User: A phenylalanine on a loop marks this site on a DUF1353 domain-containing protein from unclassified Caudoviricetes. The binder is a nanobody, and both chains are numbered sequentially, without antibody conventions.

Target: MNVVVGYVDVPQMEPMPFTDRYMTVRDISVKYSIDGDQYHLVIPSGFVTDGASIPMVCWQIIGTPYSPRFIQAAIVHDYMCDNDWEVDLMSIIFRELLKLNNVSNDKAELMYRAVHAYMS

Starting nanobody: QVQLQESGGGLVQPGGSLRLSCAASGSIDGIWLAGWYRQAPGKQREPVAISESVSNLKYAEPVKGRFTISRDNAQNKVYLQMNSLKPEDTAVYYCWLVARINRVESWGQGTQVTVSS

Predicted starting complex, target first:
Amino acid sequence: MNVVVGYVDVPQMEPMPFTDRYMTVRDISVKYSIDGDQYHLVIPSGFVTDGASIPMVCWQIIGTPYSPRFIQAAIVHDYMCDNDWEVDLMSIIFRELLKLNNVSNDKAELMYRAVHAYMS
Amino acid sequence: QVQLQESGGGLVQPGGSLRLSCAASGSIDGIWLAGWYRQAPGKQREPVAISESVSNLKYAEPVKGRFTISRDNAQNKVYLQMNSLKPEDTAVYYCWLVARINRVESWGQGTQVTVSS
Repeated sequence: MNVVVGYVDVPQMEPMPFTDRYMTVRDISVKYSIDGDQYHLVIPSGFVTDGASIPMVCWQIIGTPYSPRFIQAAIVHDYMCDNDWEVDLMSIIFRELLKLNNVSNDKAELMYRAVHAYMS
Repeated sequence: QVQLQESGGGLVQPGGSLRLSCAASGSIDGIWLAGWYRQAPGKQREPVAISESVSNLKYAEPVKGRFTISRDNAQNKVYLQMNSLKPEDTAVYYCWLVARINRVESWGQGTQVTVSS
């Protein structure tokens, strides 16, 4: 399948009090197509995340779990995992979001394979 | 959607105790995070206690040693035991919960706690 991410909101997050977690303060829209058909994913405001759906090997590849270049992809992936999205699609969207944030194609592909294997 | 119902508020004298309860209903697939917030007249709502698990409990400094958050994961209930109450604790207390199914926060309607002679 050919997946293209056409639009994604810049995430707006606040730290959750007393914890190492973050919460979205606005909806995050992700607009993508599958073989030309258009889809819209909305991550609601008030979504709480700590990046736990991203395997630790990914953070070893990129150096920090909260890097600005990766946090958008991590939030979207975390939400899709919690809502039982199909593993192939959520892993592809994770890769494409990384590319939109200027992660190299080789590194984004490595990250794709890591999260796909972890979620399988 | 998740709905939260608080109970146990009321009027109490300084030094007294109250126990707040919060029952969660709807499709939640269990409690992930739970907490209590409060809002005094003319102030912003502030966190009081957060439960990240049955044993990982966090408190605002003014309530440490006096308040205890607890939860019953099997019954989807959250509690706040408030001891040694002071007039400064007078506020509307809100139950807050993040359901495991979707990790989205939910709020109760609030219950009034008044500490007065």

How do they meet?

Model: All structures and effects here are computed predictions, with nothing measured in a lab. That phenylalanine, target F18, rests against binder P47, I50 and K58. The binder's CDR3 pairs backbones with target G46 and V48, while CDR1 meets target M16 and R21.

User: Round one changes the binder with E105I. In CDR3, E105 lies against target M23 and G46, with a backbone hydrogen bond to G46. What happens?

Model: The change is predicted to be advantageous and becomes the current lead. Isoleucine keeps the same contacts, and probably suits the nonpolar methionine better than a charged side chain does.

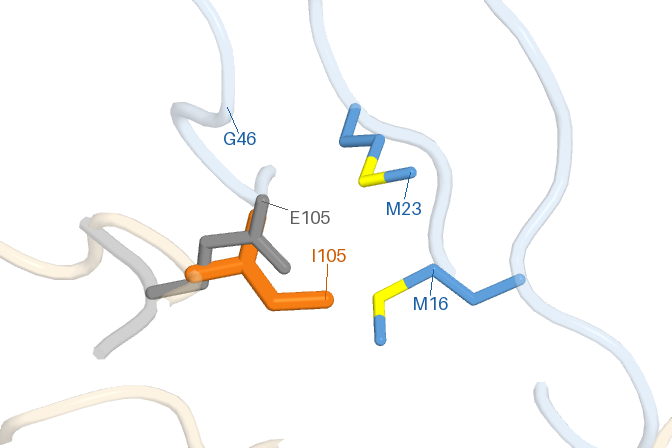
E105I beside target M16, M23 and G46, with the old side chain gray, the new one orange and target residues blue. Only one of the repeated predictions is pictured each time, with dashes for its possible hydrogen bonds; the text counts only contacts that most of the models share.

User: What about L33A/V98I? L33, in CDR1, touches target M16 and R21, and V98, in CDR3, touches target V48.

Model: The pair is predicted to be damaging, and no reliable complex emerges. Alanine may leave a gap or isoleucine may crowd the interface, but their effects cannot be separated.

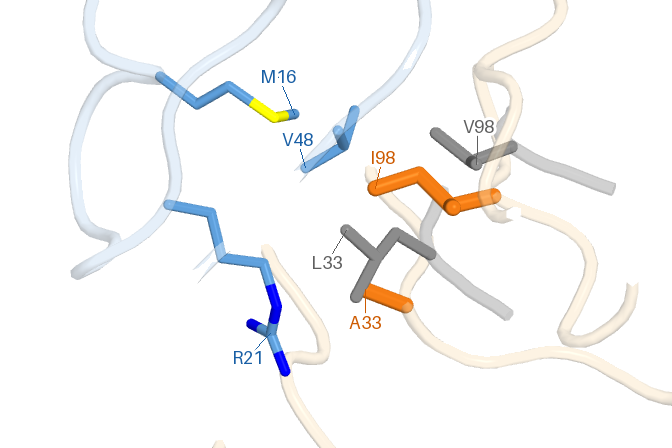
L33A/V98I near target M16, R21 and V48.

User: And L33D alone, at that same contact?

Model: It is predicted to be severely damaging, with no dependable placement of the binder. Although target R21 is positive, this spot seems to need leucine's nonpolar shape more than an opposite charge.

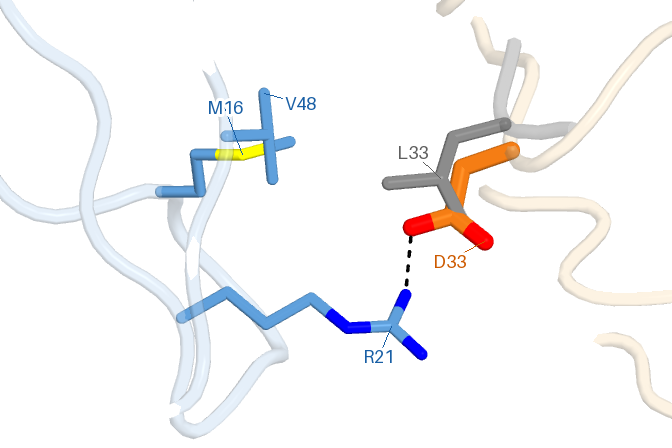
L33D near target M16, R21 and V48.

User: L33G/V104I also alters CDR3, where V104 rests on target P44. How does it fare?

Model: The prediction is again very damaging, leaving the docking uncertain. Losing the leucine side chain is a plausible cause, though V104I may contribute.

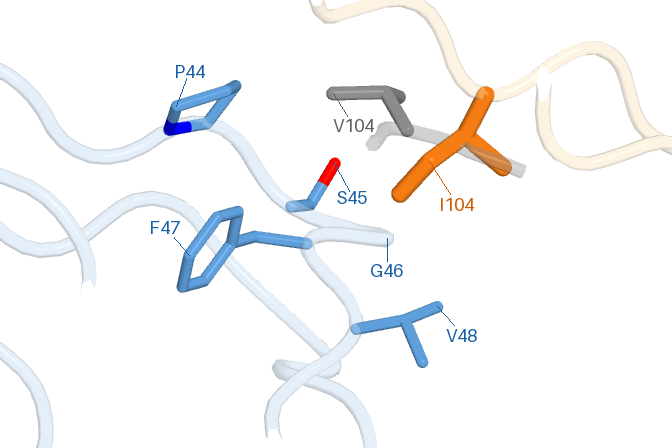
V104I, overlaid on the earlier pose, by target P44 through V48.

User: Next is L33E/N102Y/R103H. In CDR3, N102 grazes target F47. R103 contacts target F47, pairs backbones with V48 and forms salt bridges with D78 and D82.

Model: This is predicted to be heavily damaging, with no trustworthy pose. It both puts an acid at 33 and removes a positive charge facing the aspartates, so blame is unclear.

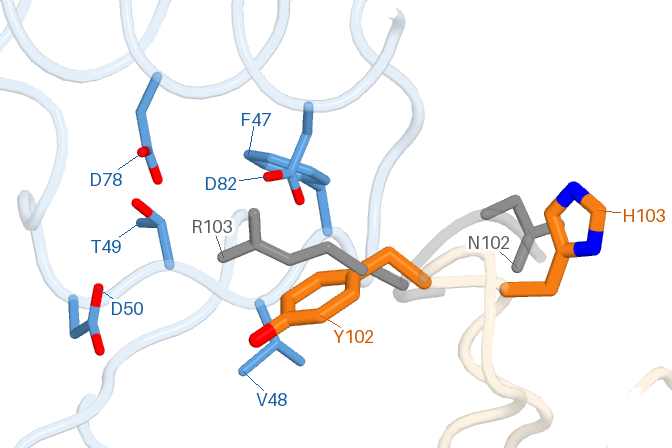
N102Y/R103H, overlaid on the earlier pose, near target F47, D78 and D82.

User: What of L33F/Y59D/V98N? Besides the L33 and V98 contacts, it involves CDR2's Y59, which brushes target F18.

Model: The set is predicted to be strongly damaging, and the binder finds no convincing position. A ring may fit poorly at 33, or asparagine beside the nonpolar target V48, but no change is isolated.

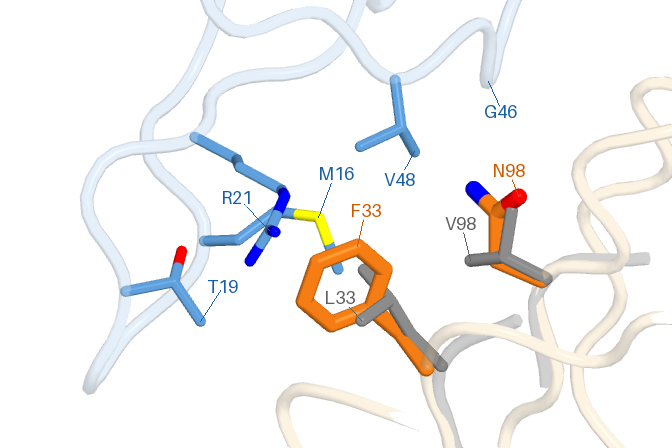
L33F/V98N, overlaid on the earlier pose, near target M16, R21 and V48.

User: Now V104Q, replacing the valine on target P44?

Model: It is predicted to be tolerated, with no real gain, so the current lead stays. Glutamine still touches P44, suggesting room for a longer, polar side chain.

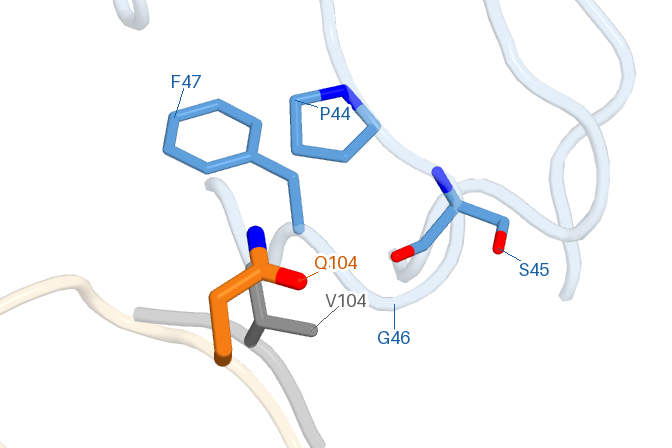
V104Q beside target P44 through F47.

User: And R103T, at the arginine bridging target D78 and D82?

Model: By itself, it is predicted to be very damaging. No reliable arrangement remains, probably because threonine lacks both the reach to lie along target F47 and the charge to complement the aspartates.

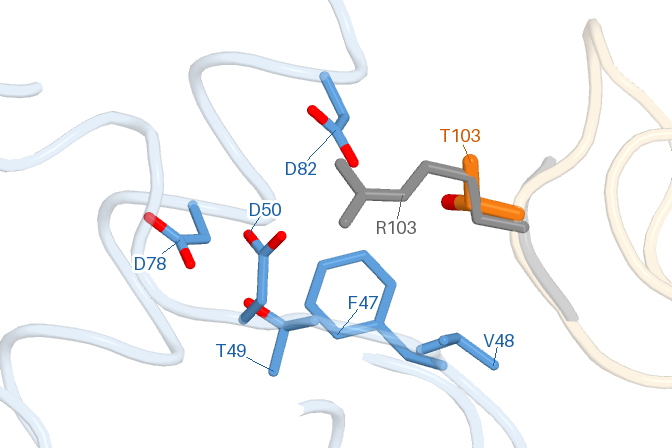
R103T near target F47, V48, D78 and D82.

User: V104T returns to the valine against target P44. What follows?

Model: Threonine is predicted to be tolerated, without displacing the current lead. Its contact shifts to target G46, again suggesting a flexible requirement here.

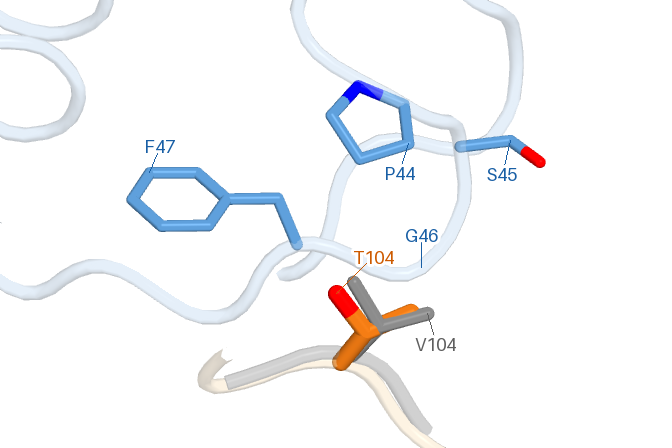
V104T beside target P44 through F47.

User: What about I101R? This CDR3 isoleucine has no consistent target contact.

Model: The change is predicted to be advantageous and joins the current lead. R101 forms a salt bridge with target D84 and a hydrogen bond to D82's backbone, while binder R103 gains a backbone hydrogen bond to D82. The long, positive side chain appears to reach an acidic patch that isoleucine cannot use.

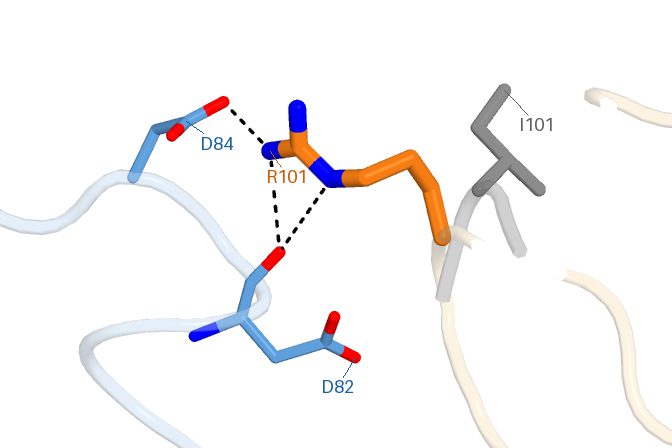
I101R by target D82 and D84, with the old binder overlaid on the new pose.

User: Then I50V/N56D/N102R. In CDR2, I50 touches target F18 and N56 has no lasting contact. N102 now has a backbone hydrogen bond to target D82.

Model: Together they are predicted to be tolerated, but are not carried forward. V50 keeps F18, D56 stays uninvolved and R102 only skims target F47, D82 and N83. Binder A60 gains contact with F18, while K58 loses its hydrogen bond to F18 and R103 its backbone bond to D82. Gains and losses may cancel.

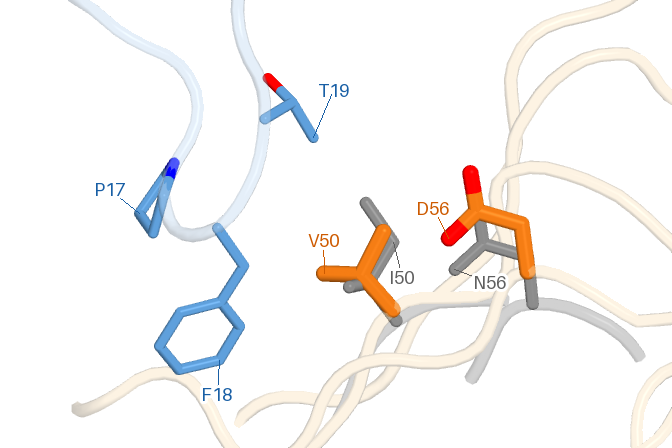
I50V/N56D near target P17, F18 and T19.

User: How about I50V/R103K/V104N? I50 sits on target F18, R103 engages F47, V48 and D82, and V104 now touches P44, G46 and F47.

Model: The combination is predicted to be advantageous, and all three enter the current lead. V50 retains F18, and K103 keeps the packing and backbone bonds without the D82 salt bridge. N104 adds a hydrogen bond to the backbone of target S45, which may help, though no change earns sole credit. Binder L33 loses target M16, and K58 loses its hydrogen bond to F18.

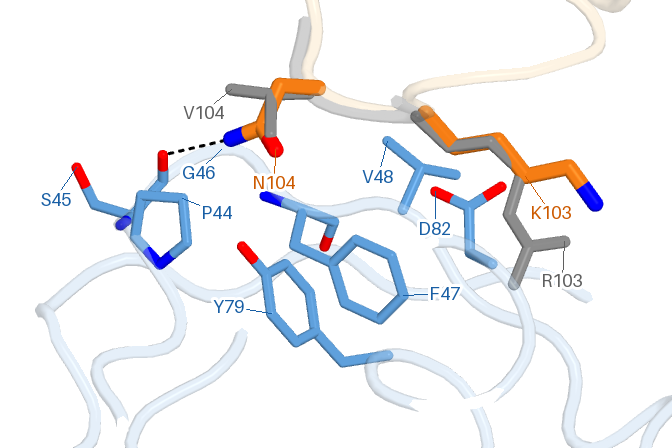
R103K/V104N near target S45, F47, V48 and D82.

User: Next, W32Y/W96F. CDR1's W32 lies against target R21 and V48, and CDR3's W96 against target M16.

Model: These are predicted to be damaging. Y32 hydrogen-bonds to R21 but loses V48, while F96 keeps M16. Binder residues 101 to 103 lose hydrogen bonds to target D82, although K103 gains a salt bridge there. The smaller rings may let CDR3 shift.

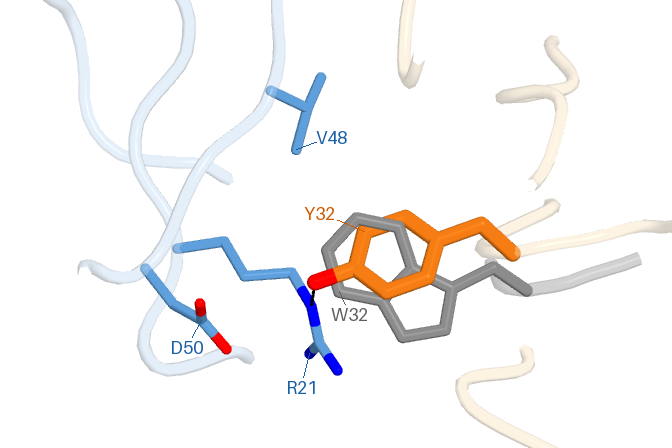
W32Y beside target R21, V48 and D50.

User: And L33R/K58Y/R100F? L33 touches target R21, K58 rests on F18, and CDR3's R100 grazes D82.

Model: A strongly damaging effect is predicted, with no credible docking. Arginine at 33 could repel target R21, but the other changes may also matter.

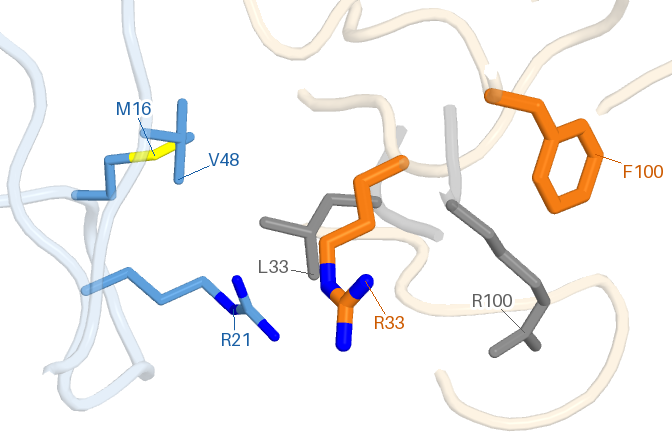
L33R/R100F, with target M16, R21 and V48.

User: What does D29S/N102R do? D29, in CDR1, has no stable target contact, and N102 has its backbone bond to target D82.

Model: It is predicted to be advantageous, and both changes join the current lead. R102 keeps that bond and adds hydrogen bonds to target N83 and D82's backbone, plus a salt bridge with D84. Binder R101 gains a bond to target C81's backbone. S29 makes no steady contact, but removing an acid could still help. Since N102R brings no net gain in its earlier combination, its value may depend on context.

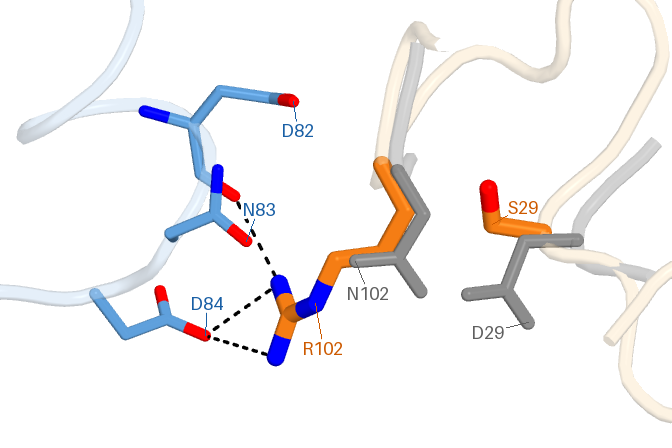
D29S/N102R, with target D82, N83 and D84.

User: What about I105E, where isoleucine lies against target M23 and G46?

Model: The reversal is predicted to be severely damaging. Glutamate keeps those contacts and binder L33 regains target M16, so contacts alone do not explain the drop. As in round one, a charge beside methionine is the likely problem.

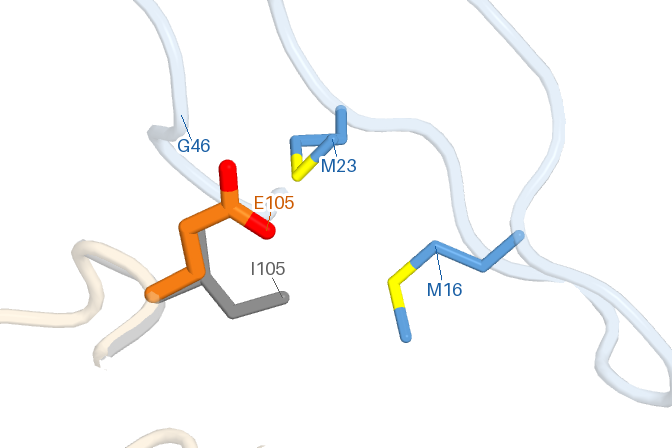
I105E beside target M16, M23 and G46.

User: Which design is best overall?

Model: The one carrying D29S/I50V/I101R/N102R/R103K/V104N/E105I, which is predicted to be far better than the start, with a confidently modelled interface.

Final nanobody: QVQLQESGGGLVQPGGSLRLSCAASGSISGIWLAGWYRQAPGKQREPVAVSESVSNLKYAEPVKGRFTISRDNAQNKVYLQMNSLKPEDTAVYYCWLVARRRKNISWGQGTQVTVSS

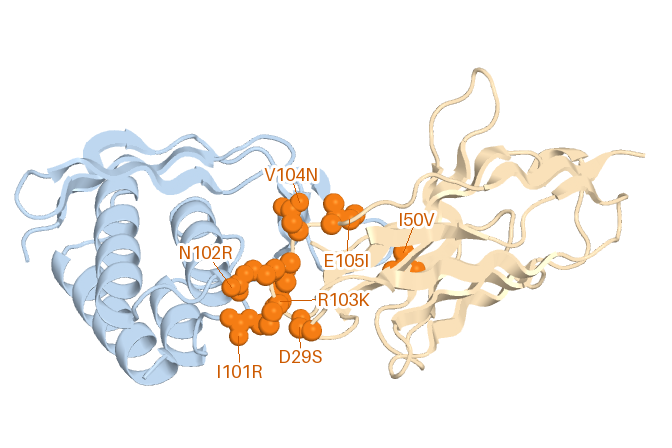
The whole final complex, with the target pale blue, the binder pale orange and changed side chains as orange spheres.

User: So what does this target want from a binder?

Model: The predictions favor a CDR3 that pairs backbones with target G46 and V48, with nonpolar I105 against target M23 and a long, positive side chain at 103. Arginine at 101, and in the right context 102, suits target D82 to D84. Position 104 accepts polar residues.

Elsewhere, the favored design surrounds target F18 with binder P47, V50, K58 and A60, and target R21 with W32, L33 and E52. Binder W96 and V98 cover target M16 and V48.

The predictions argue against glutamate at 105, threonine at 103 and shrinking both tryptophans together. They also favor keeping L33: every variant replacing it fares worse, although only L33D tests that position alone.